The target is the polynucleotide kinase PNKP phosphatase domain-containing protein from Enterobacteriaceae.

Target sequence: MTTADIVVFDLDNTLADHRHREYLIPGPDMMGYAPNWDRFSLACEKDTPIMANIALLVALSRHYRIFILTSRGEVAYAETAAWLSLFQIPYDRLIMRGEKEHRPPAEVKRDWIRNIGTENILCAFDDNPDVCAAIRSMGVTCHQVA

Starting antibody Fv, numbered sequentially along each chain: VH: QVQLQESGPGLVKPSETLSLTCTVSGFPVNLYTLHWVRQAPGKGLEWLGVILNFDSTYYNTPFTSRLTISVDTSKNQFSLKLSSVTAADTAVYYCARERSAYFDHWGQGTLVTVSS VL: EIVLTQSPDFQSVTPKEKVTITCRASQSLKVLLHWYQQKPDQSPKLLIKHATTLESGIPSRFSGSGSGTDFTLTINSLEAEDAATYYCQQSLEFPFTFGQGTKLEIK

Predicted structure:
Amino acid sequence: MTTADIVVFDLDNTLADHRHREYLIPGPDMMGYAPNWDRFSLACEKDTPIMANIALLVALSRHYRIFILTSRGEVAYAETAAWLSLFQIPYDRLIMRGEKEHRPPAEVKRDWIRNIGTENILCAFDDNPDVCAAIRSMGVTCHQVA
Amino acid sequence: QVQLQESGPGLVKPSETLSLTCTVSGFPVNLYTLHWVRQAPGKGLEWLGVILNFDSTYYNTPFTSRLTISVDTSKNQFSLKLSSVTAADTAVYYCARERSAYFDHWGQGTLVTVSS
Amino acid sequence: EIVLTQSPDFQSVTPKEKVTITCRASQSLKVLLHWYQQKPDQSPKLLIKHATTLESGIPSRFSGSGSGTDFTLTINSLEAEDAATYYCQQSLEFPFTFGQGTKLEIK
């Protein structure tokens, strides 16, 4: 009998409030190509923490492994790691969108959840309804955050 | 009960390929980020590279043309190949597990000597 | 690439003394600086993570301070078992880099 011991958290609008950099989001015709998001991703240093969700993550981290899965581009790996460390957010794994990965967040996170193994995951937290639906379709409980 | 153990040949001839394996127990190899680090005798620690997602690799600049890092999830193993070795590649090689941007567990290390 | 310069390279110390080791970075690391202890013929062991946070199981005589470019590892009341080489490591960006090491020996 295996015990599900991983809790998955999204980053943008789940742990990090990105309202200050929203003007950098690509226009609708440009959203399908991952590098068009690079300026948005790289500006994450000043994101404000979403304290309620971080407190929940910290509490869960005492008993579970914490995986942060974000569709934010890995071009911002250093800025993201610095931000997470600044707010003392414990995690066992940080998975970010690869440079050549252009699919919508729901498709990308479905593949990552499959690679982790759904039997290893207790639950997930994500603000994006399409992602939540995709995760739930795999039999994984997903809590949509506001 | 987390264990990382490096293994491979202790002696490699110049110009050949050094191959090392880190066998992991206590966690699935694909669920954590693993790095390779080495230490020449009497010298400091030198970071070699990492495999991030399931296939994104980053290598230290001097090694970009010679280094390959890979994961075998069926054997729970994390591997390194370094081609065209010279005496300068003589070192103790470590695998290390990352958590929150620091290394929380290290293998015991394996010495590789490059000599004729 | 980020250069970390430790000071001193070597120090011979008396038990019970306070020991201070510094690490200076070529650019701001914020808090992404970690300290490791390496005893002879052993692998490195994490002491301090994120500049100031003591790793679980490490004696409280060890502490870390600093942020940005200047960081300090302090051993309050040195024990004989603390004879080792100490390394700082940055994780702000790849390639990760280490300081050159500080070797402590007991007088």

Every structure and binding outcome here is computed, and none is measured.

## Design 1: VH 100

VH Ser100Arg versus the starting template: the predicted binding advantage goes to the variant, which becomes the template. In CDR-H3, the serine rests against target Tyr91 and hydrogen-bonds to its backbone through both main chain and side chain. Arginine trades those bonds for one to the backbone of target Ile89 and lies along Pro90 and Tyr91. Its wider reach over this loop may explain the gain, along with a new backbone hydrogen bond from VH Leu31 to target Arg65.

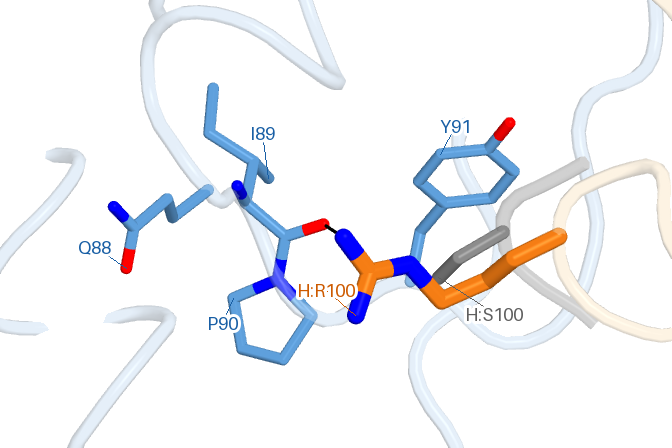
VH Ser100Arg, with the old side chain gray, the new one orange, and target Gln88, Ile89, Pro90 and Tyr91 blue. Throughout, dashed lines are the polar contacts of just the one model drawn; the description keeps to bonds found in a majority of the models.

## Design 2: VL 92 and 96

Following VL Leu92Val/Phe96Met, the binder is expected to hold the target far less tightly. In the template's CDR-L3, Leu92 sits against target Ala78 and Phe96 grazes target Tyr77. The variant cannot be placed reliably, so its contacts offer no explanation, and the template stays.

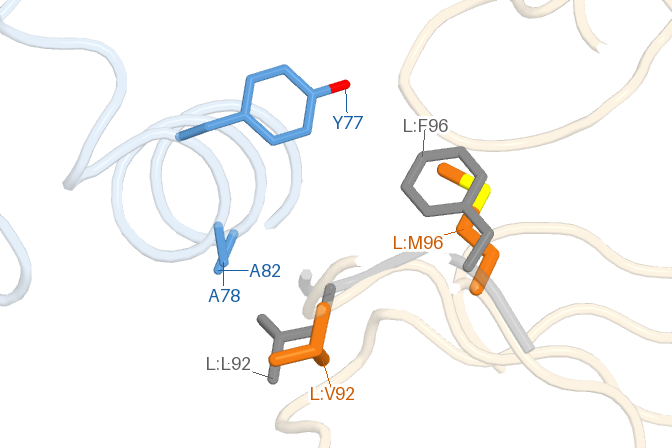
VL Leu92Val/Phe96Met with target Tyr77, Ala78 and Ala82.

## Design 3: VH 53 and 54

Modeling suggests that, upon VH Asn53Tyr/Phe54Pro, the binder loses affinity. In CDR-H2, Asn53 hydrogen-bonds to target Glu74 and the Met96 backbone, while VH Phe54 covers target Ile95, Trp112 and Asn115. The tyrosine takes over part of that surface but makes neither bond, and the proline only brushes Asn115. Lost polar contacts or a constrained loop could be responsible. Neither change is kept.

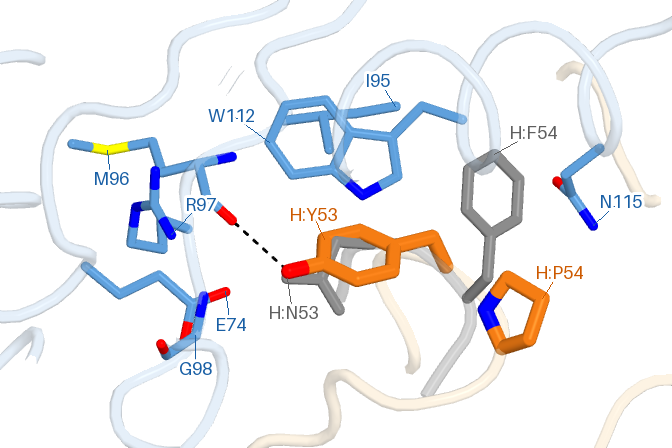
VH Asn53Tyr/Phe54Pro with target Glu74, Ile95, Met96, Trp112 and Asn115.

## Design 4: VL 32 and 94

If we introduce VL Leu32Met/Phe94Tyr, the prediction is steady binding, and the template stays. In CDR-L1, leucine fits against Ala81, Ala82 and Ser85 on a target helix, whereas methionine just reaches Ser85. Either ring at VL 94 meets target Tyr77. The salt bridge from VL Lys30 to target Glu45 disappears as one forms between VH Arg100 and target Asp92, so losses and gains may cancel.

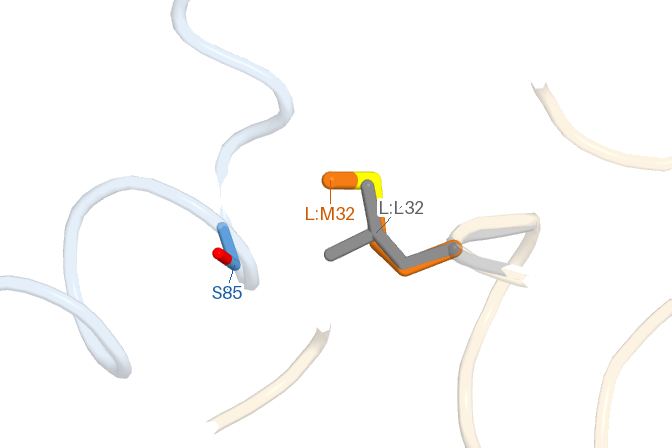
VL Leu32Met beside target Ser85, with the old binder laid onto the new pose.

## Design 5: VH 56 and 100

Carrying VH Ser56Lys/Arg100Lys, the binder is predicted to bind far worse than the template. The changes replace two hydrogen-bonding side chains: the CDR-H2 serine that meets target Glu74 and the CDR-H3 arginine that meets the backbone of target Ile89. No dependable pose emerges, so neither lysine can be singled out, and both are dropped.

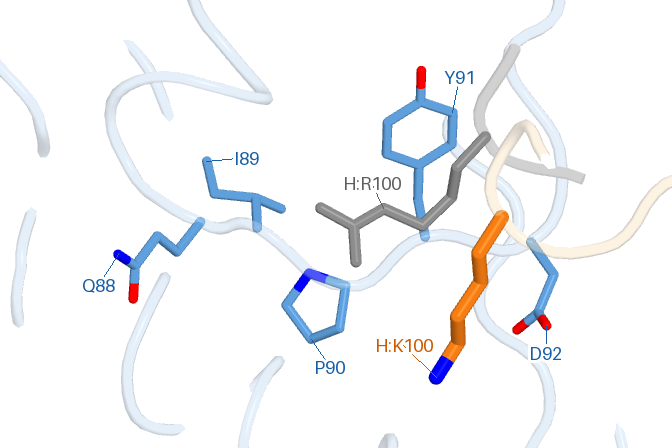
VH Arg100Lys with the target stretch from Gln88 to Asp92.

## Design 6: VH 32 and 100

In mutant VH Tyr32Leu/Arg100Ser, predicted binding is enhanced, giving a new template. The restored serine recovers its bonds to the backbone of target Tyr91. In CDR-H1, tyrosine touches and hydrogen-bonds to target Arg65, whereas leucine only skims target Arg93. VH Phe27 now lies against Arg65, although the like charge of VH Arg97 also comes close.

This design differs from the start only by VH Tyr32Leu, so that change earns the gain over the start. The smaller side chain may let its neighbors settle better.

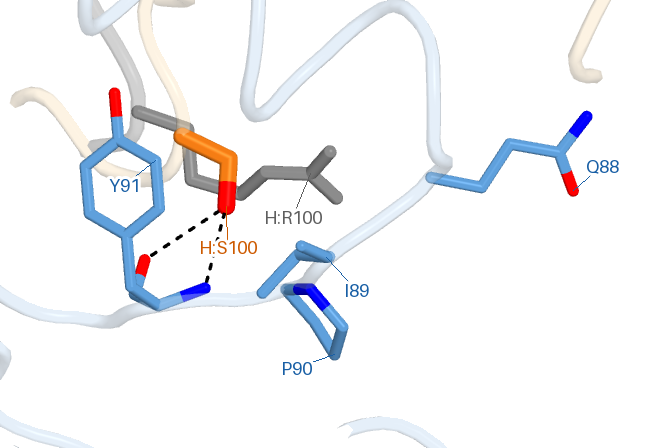
VH Arg100Ser with target Gln88, Ile89, Pro90 and Tyr91.

## Design 7: VL 32 and 50

VL Leu32Lys/His50Gln versus the template: a large predicted binding advantage to the template, which stays. Lysine keeps the leucine's contact with target Ala82 but loses Ser85. In CDR-L2, glutamine preserves the histidine's hydrogen bond to target Ser85 without the ring's packing. VH Ser100 also loses its main-chain bond to target Tyr91. Flexible polar side chains seem a poor match for this helix face of small residues.

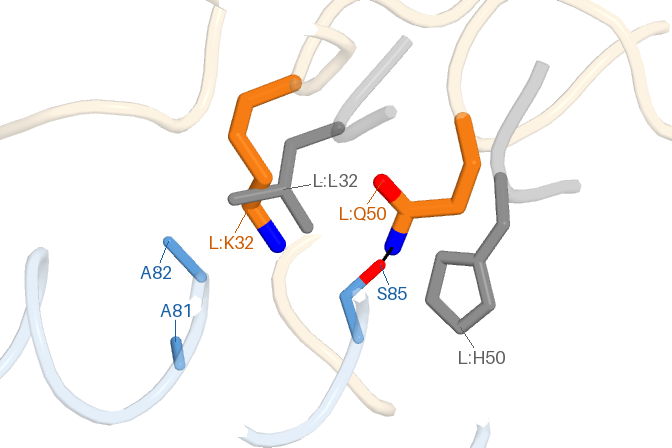
VL Leu32Lys/His50Gln with target Ala81, Ala82 and Ser85.

## Design 8: VH 52 and 54

Following VH Leu52Tyr/Phe54Val, the binder is expected to bind less tightly, and the pair is set aside. The CDR-H2 tyrosine keeps the leucine's contact with target Tyr77 and adds hydrogen bonds to that residue and, through its backbone, to target Arg93. Valine gives up the phenylalanine's hold on target Ile95 and Trp112 and scarcely reaches Asn115. The lost hydrophobic cover may outweigh the new bonds, though the tyrosine could carry its own cost.

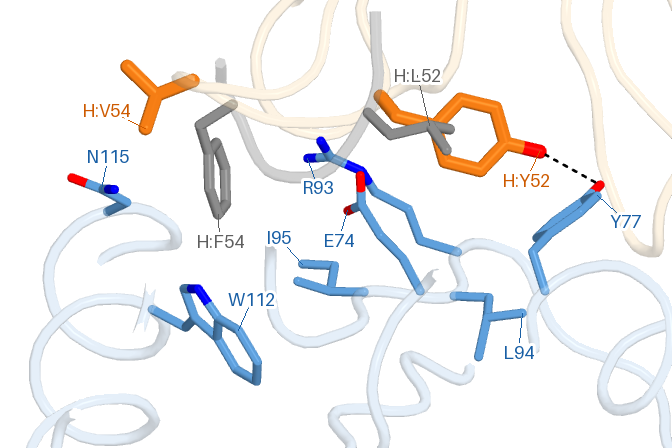
VH Leu52Tyr/Phe54Val with target Tyr77, Arg93, Ile95, Trp112 and Asn115.

## Design 9: VH 58 and VL 31

Modeling suggests that, upon VH Tyr58Lys/VL Val31Lys, the binder gains affinity, and both changes enter the template. The CDR-H2 tyrosine leans on target Glu74 and hydrogen-bonds to it, while lysine makes only glancing contact. VL 31 stays at the fringe near target Ser85, and VH Glu98 loses its bond to target Tyr77. These contacts do not explain the gain, although longer-range attraction to the acidic Glu74 is possible.

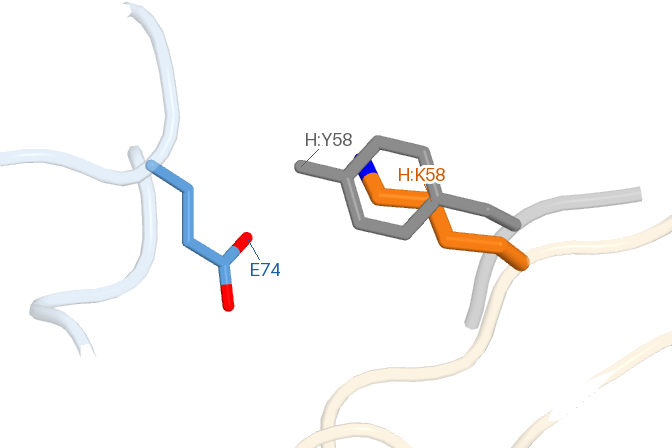
VH Tyr58Lys beside target Glu74.

## Design 10: VH 53 and 101

If we introduce VH Asn53Ser/Ala101Gly, computed binding holds about level, so the template stands. Serine loses the asparagine's bond to the backbone of target Met96, and glycine loses a faint CDR-H3 contact with target Tyr91. The main-chain bond from VH Ser100 to Tyr91 also goes. In possible compensation, VH Lys58 forms a salt bridge with target Glu74 and VH Phe54 reaches target Ile116.

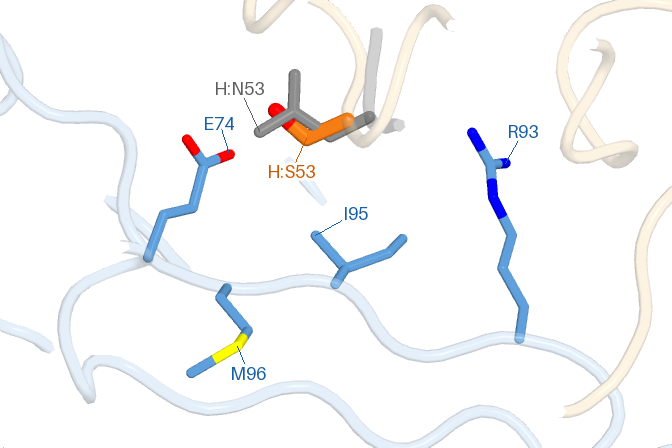
VH Asn53Ser with target Glu74, Arg93, Ile95 and Met96.

## Design 11: VH 100

Carrying VH Ser100Val, the binder is predicted to bind far worse than the template, and the change is dropped. Valine presses against target Ser85 and Tyr91 but makes none of the serine's hydrogen bonds. VL Leu32 and Leu92 also lose their packing against target Ser85 and Ala78, respectively. Serine and arginine can both donate a side-chain hydrogen bond to the target loop's backbone. Valine cannot, and its branching may also disturb the neighboring VL contacts.

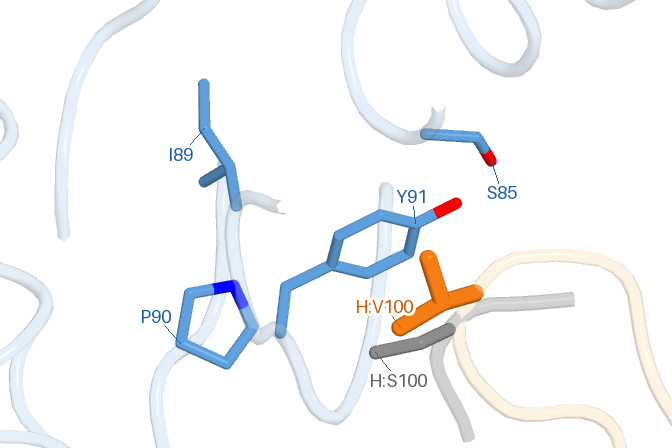
VH Ser100Val with target Ser85, Ile89, Pro90 and Tyr91.

## Design 12: VH 54 and VL 30

In mutant VH Phe54Val/VL Lys30Arg, modeled binding is enhanced, and this becomes the template. The CDR-L1 arginine retains the salt bridge to target Glu45 and adds packing against Ala82. Valine again withdraws from target Ile95 and Trp112, but VH Asn53 now rests on Ile95 instead of bonding to target Met96, and VH Lys58 pairs with target Glu74. Since the same valine appears in the weaker design 8, arginine is a plausible source of the gain, but no design isolates it.

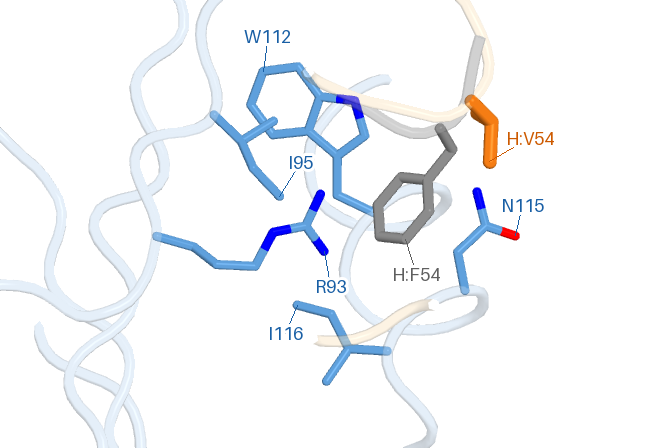
VH Phe54Val with target Arg93, Ile95, Trp112, Asn115 and Ile116.

## Design 13: VH 58 and VL 30

VH Lys58Pro/VL Arg30Leu versus the template: the predicted binding advantage lies with the template, which is kept. Proline has no lasting target contact, and leucine retains only the packing against target Ala82. The salt bridges to target Glu74 and Glu45 both vanish, suggesting that positive charge helps at one or both positions. Proline may also strain CDR-H2.

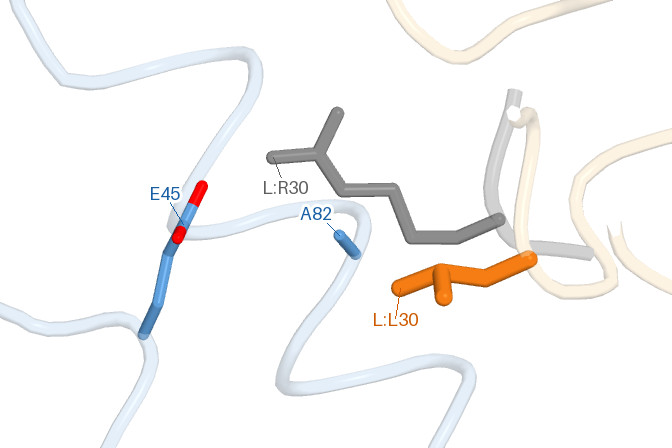
VL Arg30Leu with target Glu45 and Ala82.

## Design 14: VH 101 and VL 92

Following VH Ala101Trp/VL Leu92Ile, the binder is expected to bind much less tightly, so neither change carries forward. Where the CDR-H3 alanine hardly meets target Tyr91, tryptophan contacts target Tyr77, Ala81, Tyr91 and Leu94 and hydrogen-bonds to Tyr91. Isoleucine, like leucine, sits on target Ala78. The richer contacts do not account for the loss, but the bulky ring may crowd the interface.

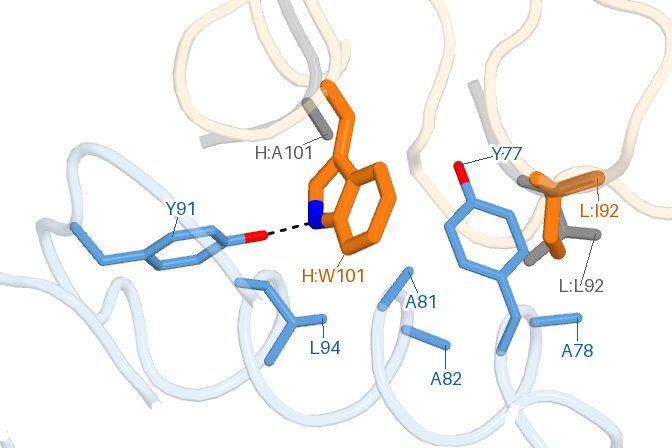
VH Ala101Trp/VL Leu92Ile with target Tyr77, Ala78, Ala81, Tyr91 and Leu94.

## Design 15: VH 31 and 33

Modeling suggests that, upon VH Leu31Tyr/Thr33Ile, the binder loses a great deal of affinity, and the template stays. In CDR-H1, tyrosine keeps the leucine's contacts with target Phe67 and Ile116, reaches Ile6, and hydrogen-bonds to Asn120 and the Ile116 backbone. Isoleucine replaces the threonine's hydrogen bond to target Arg93 with packing against Tyr91 and Arg93. Depriving that arginine of a polar partner may be costly, though the VH Lys58 salt bridge is also lost and either change could be responsible.

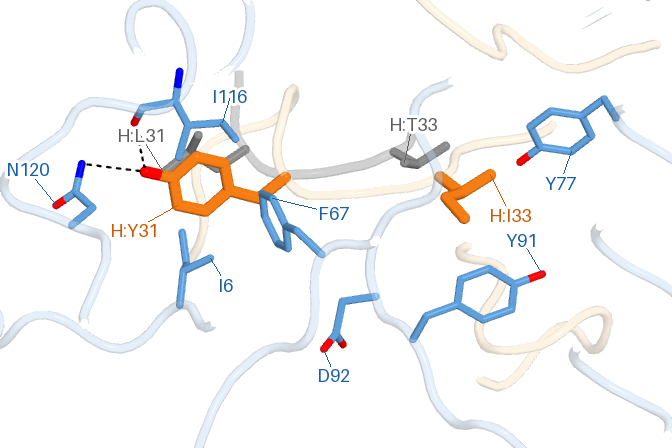
VH Leu31Tyr/Thr33Ile with target Ile6, Phe67, Tyr91, Ile116 and Asn120.

## Design 16: VL 31

If we introduce VL Lys31Gln, predicted binding is about the same, and the template keeps its lysine. Both side chains only graze target Ser85, with glutamine also brushing Leu86. Charge at this CDR-L1 position appears to matter little.

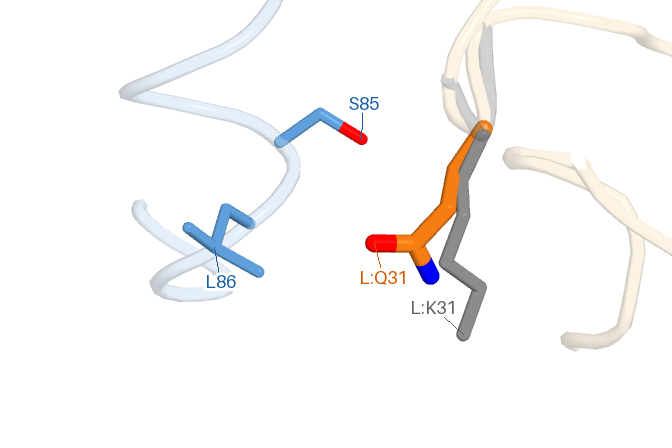
VL Lys31Gln with target Ser85 and Leu86.

## Design 17: VH 33 and 97

Carrying VH Thr33Trp/Arg97Ala, the binder is predicted to bind far worse than the template, and both changes are dropped. Alanine removes a CDR-H3 positive charge near target Arg65, which should ease repulsion. Tryptophan lies against target Arg93 and Leu94 but forfeits the threonine's hydrogen bond. As in design 15, VH Asn53 leaves target Ile95 and VH Lys58 loses its salt bridge. That shared pattern points toward VH 33, although VH Arg97 may also support its own loop.

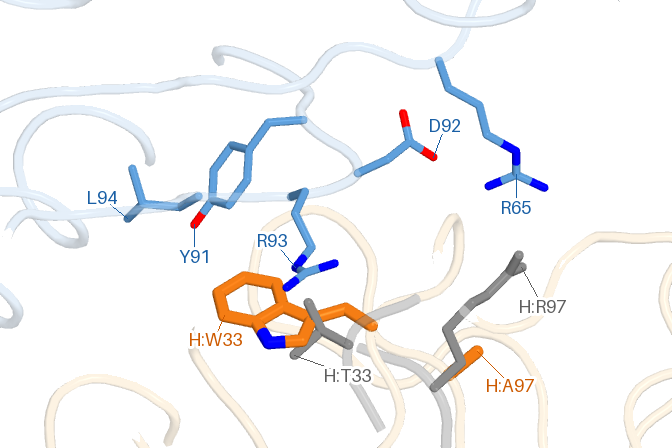
VH Thr33Trp/Arg97Ala with target Arg65, Tyr91, Asp92, Arg93 and Leu94.

## The resulting binder

Design 12 is the best overall, with far better predicted binding than the start. It carries VH Tyr32Leu/Phe54Val/Tyr58Lys and VL Lys30Arg/Val31Lys, and its interface is modeled with confidence.

Final sequences: VH: QVQLQESGPGLVKPSETLSLTCTVSGFPVNLLTLHWVRQAPGKGLEWLGVILNVDSTKYNTPFTSRLTISVDTSKNQFSLKLSSVTAADTAVYYCARERSAYFDHWGQGTLVTVSS VL: EIVLTQSPDFQSVTPKEKVTITCRASQSLRKLLHWYQQKPDQSPKLLIKHATTLESGIPSRFSGSGSGTDFTLTINSLEAEDAATYYCQQSLEFPFTFGQGTKLEIK

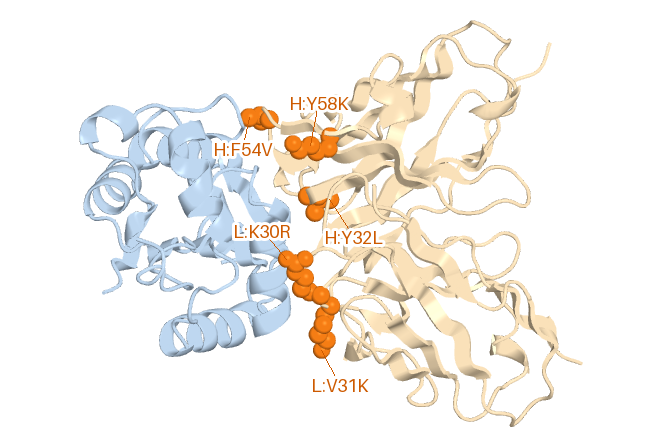
The whole final complex, with the target pale blue, the binder pale orange and the side chains that differ from the start as orange spheres.

## What the predictions favor

The predictions favor polar recognition of the target stretch from Ile89 to Arg93. VH 100 suits a side chain that bonds to the target backbone, as serine and arginine do. VH Arg99 pairs with target Asp92, and the small hydroxyl-bearing VH Thr33 bonds to target Arg93, as do the backbones of VH Asn30 and Leu52. Nearby, VH Leu31 covers target Phe67 and Ile116, and leucine is preferred to tyrosine at VH 32.

Along the target helix from Tyr77 to Ser85, they favor hydrophobic or ring-shaped side chains: VL Leu32, His50, Leu92 and an aromatic at VL 94. Positive charges at VL 30 and VH 58 complement target Glu45 and Glu74. VL 31 is tolerant, and VH 54 can do without its ring in some combinations.

The clearest thing to avoid is valine at VH 100. Paired changes also argue, less directly, against large hydrophobic residues at VH 33 or 101, proline in CDR-H2, lysine at VL 32, lysines at both VH 56 and 100, and shrinking VL 92 and 96 together. Added contacts from a bulkier side chain repeatedly accompany weaker predicted binding, so preserving fit and polar partners looks more useful here than filling space.